A nanobody against the HicB antitoxin

An aspartate lay midway along a helical face of the target, a bacterial HicB family antitoxin of a type II toxin-antitoxin system. Glutamates and a small hydrophobic patch shared the helix, and a strand ran alongside it.

Target sequence: MKNIEMTAVFEPCDEGGFIAYVQEIPGINTQGETIEEAKENLADAVNLVFEEMRATIKKGRTSKLITQTMTFSF

Starting nanobody: QVQLQESGGGLVQAGGSLRLSCAASGNTSRIARMGWYRQAPGKERELVASIARDGRTKYADSVKGRFTISRDNAKNTVYLQMNSLKPEDTAVYYCAAKPLSRDGGGYYYDPNFPYWGQGTQVTVSS

In silico complex, binder last:
Amino acid sequence: MKNIEMTAVFEPCDEGGFIAYVQEIPGINTQGETIEEAKENLADAVNLVFEEMRATIKKGRTSKLITQTMTFSF
Amino acid sequence: QVQLQESGGGLVQAGGSLRLSCAASGNTSRIARMGWYRQAPGKERELVASIARDGRTKYADSVKGRFTISRDNAKNTVYLQMNSLKPEDTAVYYCAAKPLSRDGGGYYYDPNFPYWGQGTQVTVSS
Repeated sequence: MKNIEMTAVFEPCDEGGFIAYVQEIPGINTQGETIEEAKENLADAVNLVFEEMRATIKKGRTSKLITQTMTFSF
Repeated sequence: QVQLQESGGGLVQAGGSLRLSCAASGNTSRIARMGWYRQAPGKERELVASIARDGRTKYADSVKGRFTISRDNAKNTVYLQMNSLKPEDTAVYYCAAKPLSRDGGGYYYDPNFPYWGQGTQVTVSS
């Protein structure tokens, strides 16, 4: 499988809408008026966090790092 | 801070085409989604199209099949190709962006667009 499956959680808010996060990745939070909007926002956030983490590794590490792409099965 | 600059608006006859551009500058590294909204006189501002940094798109039903949003991440620029224009597409078109915010040990992604351009007028004559 090329994509990693994760568990999205949607909590209804008293004033309407949903708070959303990924159970497996603490610390990323978003919202949406509907679950579909909240899913879209969650995907936006998670993808950018991963992009940022990959870029940080390249910029903050010494030139002696060896990197390889690996696929993990869950 | 993020600054957004629209260009490409103008007057066009019904059935014609226009291409809008929006260039983002400033702290652009955490912009996760950019989009276009429009507002006709006396109406509420409405989403036209948006595109995520990873290329996922969303369109209003009224423009599907006629408008195409695209993004050049290297230039921090989004484009709106508007084909088969109708008089009801006449509006001021605004570029908008929403960033991922980091607060201490976590991230927050506001569902609202906090950054807006000044707008560009699109007028479609019949």

Residues are numbered sequentially along each chain, not by an antibody scheme. All structures and binding outcomes here were computed, and none was checked by experiment.

That aspartate, target D44, initially formed salt bridges with binder R33 and R56 and a hydrogen bond with binder Y109. The binder's R30, R53 and K58 paired with target E52, E51 and E40, respectively, while its CDR3 backbone bonded to the target strand. Each round mutated the parent, meaning the best design so far, and was compared with it.

Round 1. R33→K in CDR1 and Y107→P in CDR3 decreased predicted affinity. No reliable pose emerged. R33 had bridged target E40 and D44, while Y107 had made backbone hydrogen bonds with target G27 and N29 and packed against I28 and V49. Proline lacks a backbone NH and lysine offers fewer hydrogen bonds than arginine, so either could have been responsible.

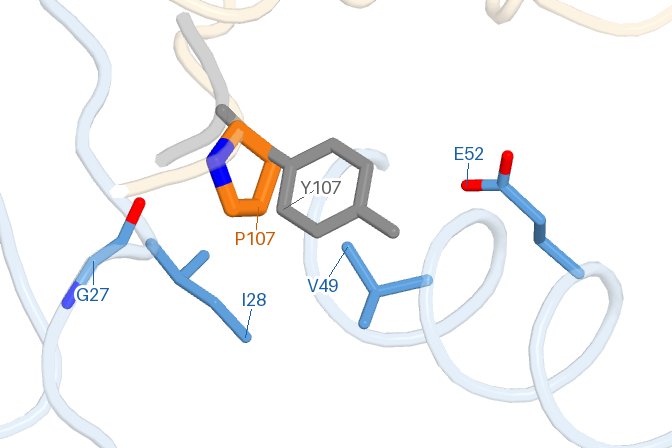
Y107→P beside target G27, I28, V49 and E52, with the old side chain gray, the new one orange and target residues blue. Each close-up shows one of several predicted models, with close polar atoms joined by dashes; some don't hold up in repeat predictions, and the text doesn't count them.

Round 2. With I31→Y in CDR1, predicted affinity fell. The isoleucine had only grazed target L48, yet the variant could not be placed with confidence. So slight a contact did not explain the loss, though the ring may have been too bulky.

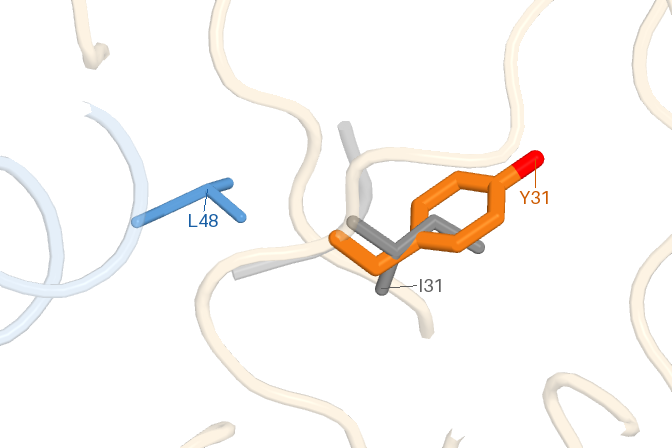
I31→Y near target L48.

Round 3. Combining R56→T in CDR2 with Y109→K in CDR3 lowered predicted affinity. The binding pose became uncertain. R56 had packed on target A43 and paired with D44, and Y109 had rested against target T30, N41, D44 and A45. Threonine lacks the charge and lysine the flat ring, but their effects could not be separated.

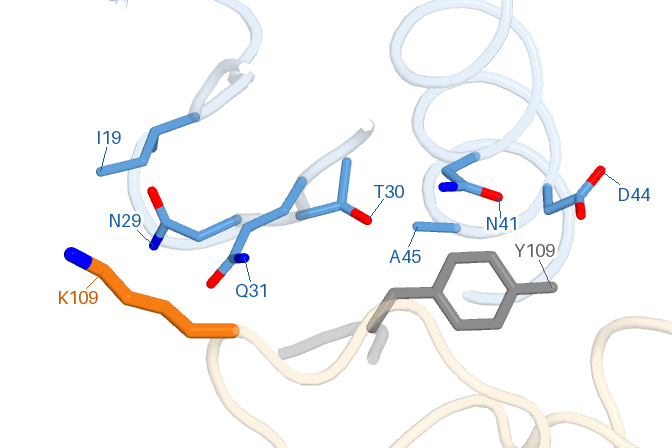
Y109→K, laid onto the parent's pose, with target N29, T30, Q31, N41, D44 and A45.

Round 4. R56→N alone also decreased predicted affinity. Again there was no dependable pose. Asparagine is short and neutral, which suggested that arginine's reach to target A43 and its salt bridge with D44 mattered.

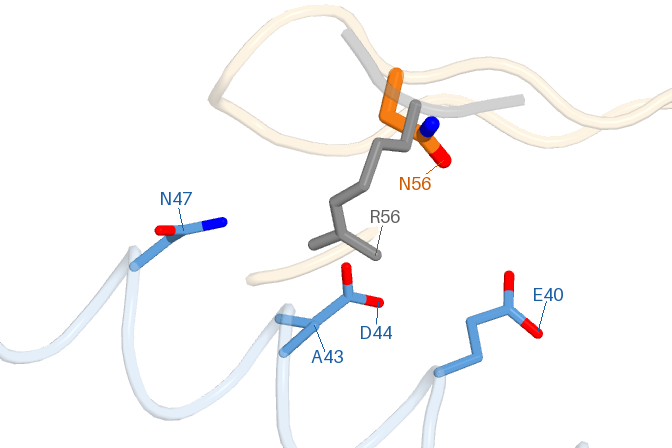
R56→N with target E40, A43, D44 and N47.

Round 5. F113→Y in CDR3 increased predicted affinity, and the variant became the parent. Neither ring touched the target consistently, and the only new feature was a potentially repulsive approach of binder D54 to target D44. The contacts left the gain unexplained.

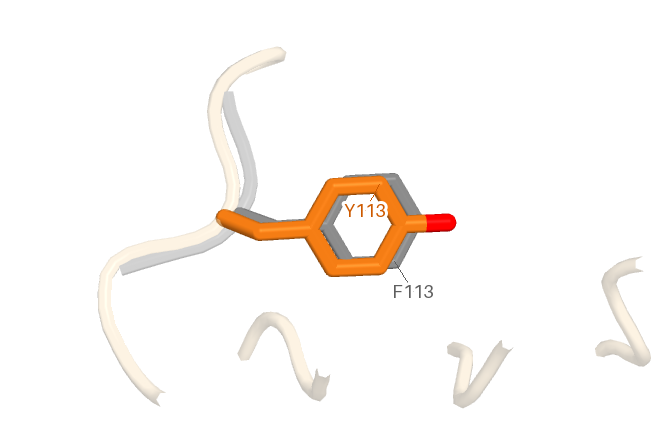
F113→Y, with no target residue close enough to be drawn.

Round 6. Predicted affinity rose with L100→V in CDR3, which was carried forward. Valine packed on target A45 and L48 as leucine had. Binder R30 now packed on L48 too, binder A32 settled against target D44 and L48, and binder D54 no longer crowded that aspartate. The shorter side chain probably let CDR1 sit closer to the helix.

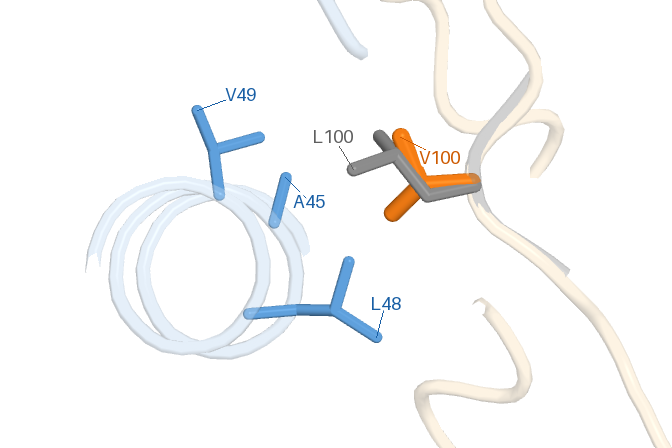
L100→V against target A45, L48 and V49.

Round 7. A32→Y in CDR1 caused a large decrease in predicted affinity. The alanine had fitted against target D44 and L48, whereas the tyrosine variant had no credible pose. A space suited to a methyl group probably could not hold an aromatic ring.

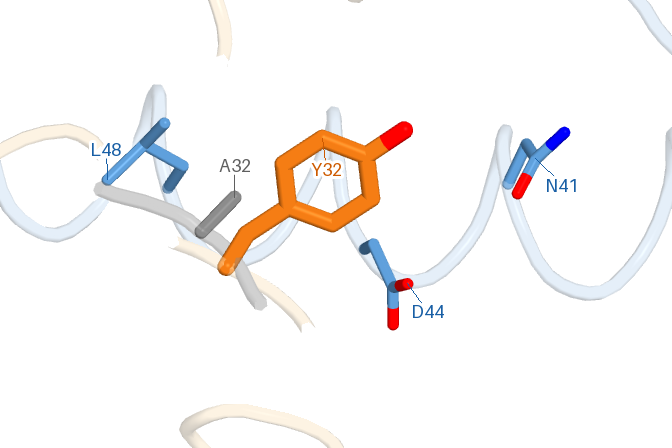
A32→Y with target N41, D44 and L48.

Round 8. The CDR2 mutations D54→I and R56→Q sharply decreased predicted affinity. The complex could no longer be modelled reliably. Isoleucine could not reproduce the side-chain polarity of D54, which had hydrogen-bonded to target N47, and glutamine could not form a salt bridge with target D44. Losing R56 had been costly before, so the contribution of D54 remained unclear.

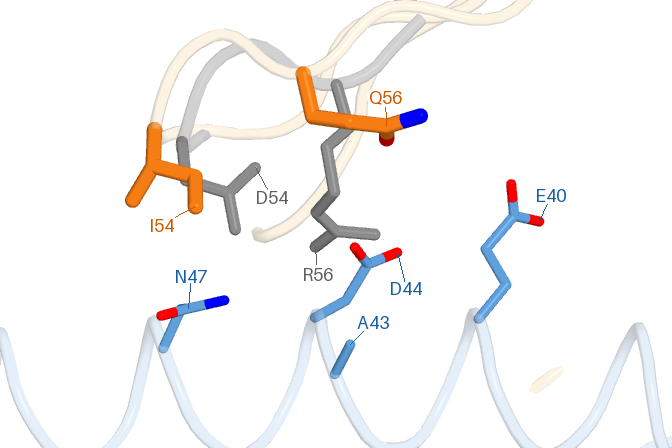
D54→I and R56→Q with target E40, A43, D44 and N47.

Round 9. After Y109→N, predicted affinity dropped steeply. Asparagine kept the backbone pairing with target N29, still touched T30 and hydrogen-bonded to the backbone of Q31, but lost tyrosine's contacts with N41, D44 and A45 on the helix. Binder A32 also left target L48, and binder Y108 lost its bond to target Q31. The tyrosine's value apparently lay in spanning strand and helix.

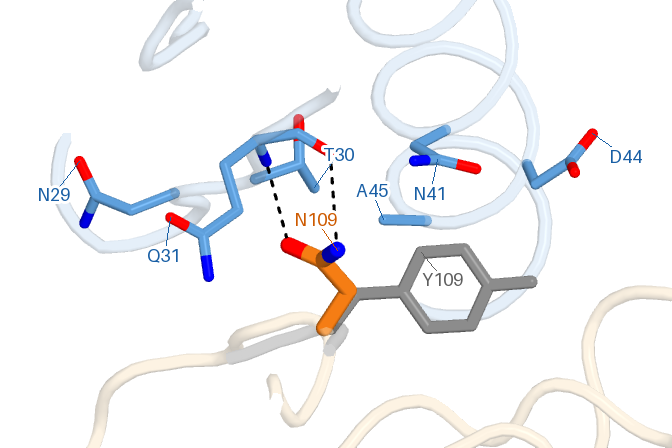
Y109→N with target N29, T30, Q31, N41, D44 and A45.

Round 10. G106→E and D110→Y in CDR3 together increased predicted affinity, giving a new parent. Glycine had hardly touched target G27, whereas glutamate packed on it and hydrogen-bonded to N29. Tyrosine packed on target Q31, where aspartate had made no steady contact. Binder Y107 and Y109 gained backbone bonds to target N29 and Q31, respectively, although the bonds from Y108 to target Q31 and from Y109 to target T30 disappeared. Fuller engagement of the strand was a plausible cause, but neither mutation was tested alone.

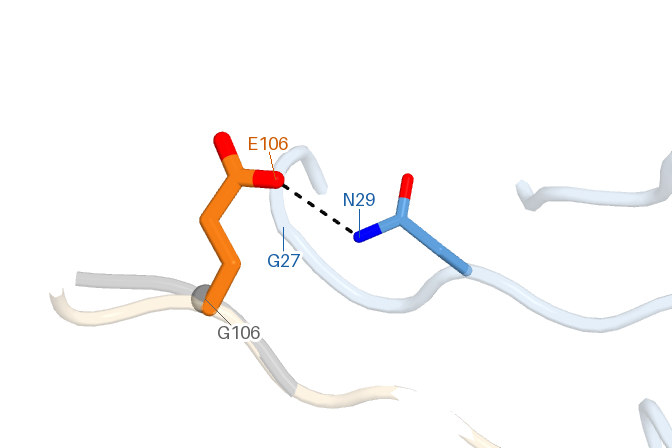
G106→E beside target G27 and N29.

Round 11. Y108→D in CDR3 greatly decreased predicted affinity. Aspartate replaced the ring's packing on target N29 with a hydrogen bond. Meanwhile binder Y109 lost its backbone pairing with target Q31, and binder D54 its packing on target N47. Losing the ring, or adding negative charge near an acidic target, may have unsettled the loop.

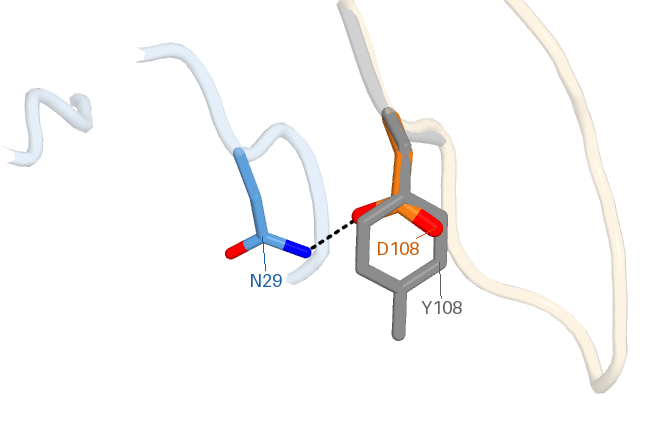
Y108→D beside target N29.

Round 12. A large fall in predicted affinity followed the CDR3 mutations K98→L and Y107→T. No pose was convincing. Leucine could not supply lysine's hydrogen bond to target N41, and threonine was probably too short both to cover target I28 and V49 and to bond to E52 as tyrosine had. Either loss might have sufficed.

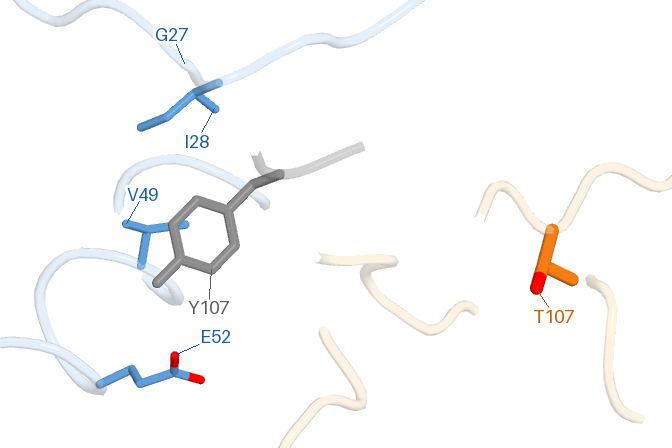
Y107→T, laid onto the parent's pose, with target G27, I28, V49 and E52.

Round 13. V100→W decreased predicted affinity substantially. Valine had nestled against target A45 and L48, but tryptophan left the pose unresolved. Together with the earlier gain from leucine to valine, this pointed to limited room on the hydrophobic patch.

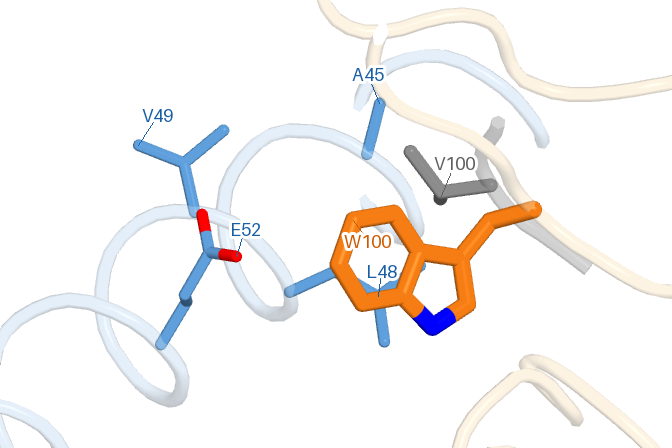
V100→W with target A45, L48, V49 and E52.

Round 14. Y108→F left predicted affinity essentially unchanged, and the parent was retained. Phenylalanine packed on target N29 just as tyrosine had. Set beside the aspartate variant, this suggested that the ring was useful and its hydroxyl dispensable.

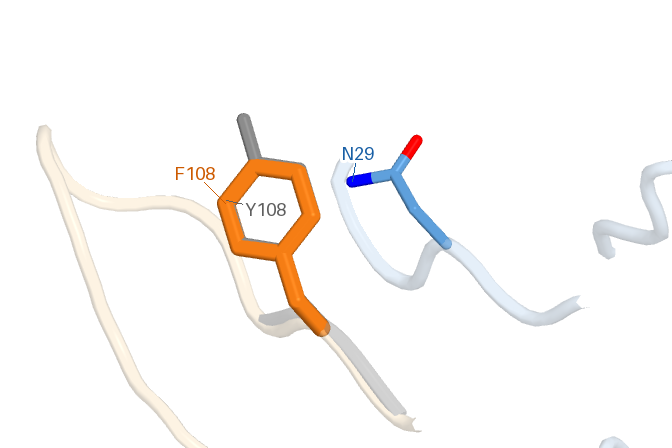
Y108→F beside target N29.

Round 15. Pairing R56→K with K98→A produced a steep decrease in predicted affinity. Lysine at 56 only brushed target D44, without arginine's salt bridge or its packing on A43, and alanine at 98 lost the bond to target N41. Binder R33 also parted from target E40, and binder D54 stopped packing on target N47. Keeping a positive charge at 56 did not preserve this network, though either mutation could have loosened it.

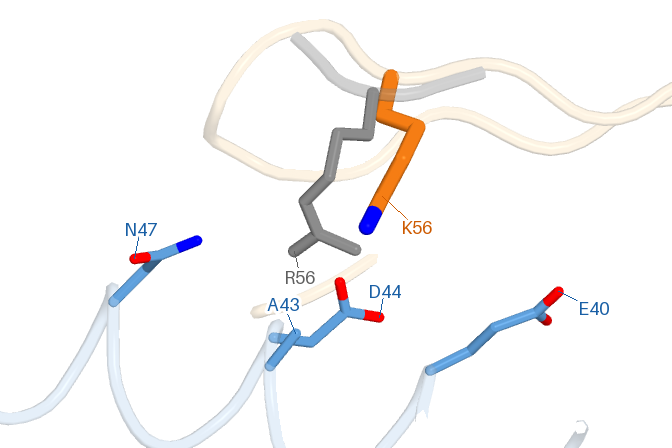
R56→K with target E40, A43, D44 and N47.

Round 16. R30→Y in CDR1 with Y109→N in CDR3 left predicted affinity far lower. Tyrosine at 30 still packed on target L48 but exchanged the salt bridge with E52 for packing and a hydrogen bond. Binder R102 took up that salt bridge, and binder Y107 gained packing on target E52 while losing I28. Asparagine at 109 kept the strand pairing and reached target N41, but missed D44 and A45. Since Y109→N had already been damaging alone, R30→Y could not be judged.

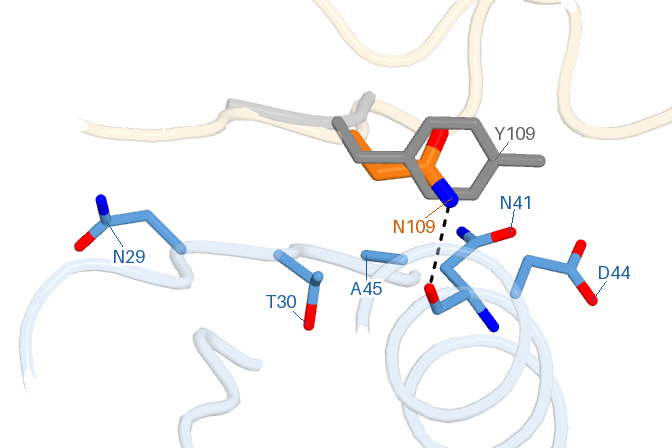
Y109→N with target N29, T30, N41, D44 and A45.

The best design overall came from round 10 and carried L100→V, G106→E, D110→Y and F113→Y. Its predicted affinity was far above that of the starting nanobody, although confidence in the modelled interface was only moderate.

Final nanobody: QVQLQESGGGLVQAGGSLRLSCAASGNTSRIARMGWYRQAPGKERELVASIARDGRTKYADSVKGRFTISRDNAKNTVYLQMNSLKPEDTAVYYCAAKPVSRDGGEYYYYPNYPYWGQGTQVTVSS

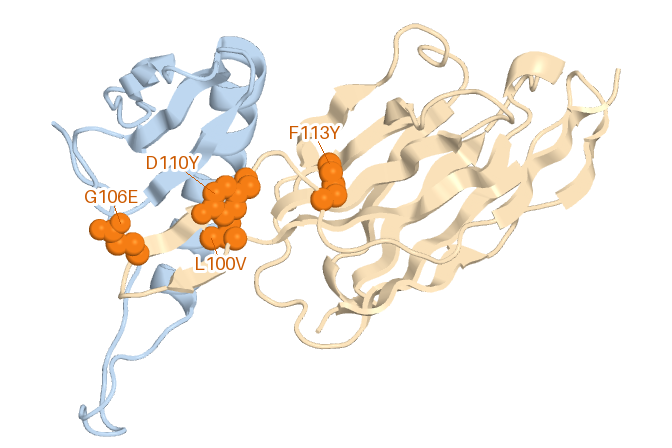
The final complex, with the target pale blue, the binder pale orange and side chains that differ from the start as orange spheres.

Overall, the predictions favored a binder that met the acidic helix with arginines and paired its CDR3 backbone with the neighboring strand. The clearest preferences were for binder R56 at target D44 and for binder Y109 between strand and helix. They also favored a compact valine at binder position 100 against target A45 and L48, a small alanine at 32, and an aromatic ring at 108 over target N29. Binder E106 and Y110 helped as a pair along the strand, and Y113 helped for no evident reason.

Binder R30, R33 and R53 supplied further salt bridges, D54 and K98 bonded to target N47 and N41, and Y107 covered target I28 and V49, but none was mutated in isolation. The changes to avoid, according to the predictions, were bulky rings at binder positions 31, 32 and 100, shorter or neutral residues at 56, aspartate at 108, and loss of the tyrosine at 109.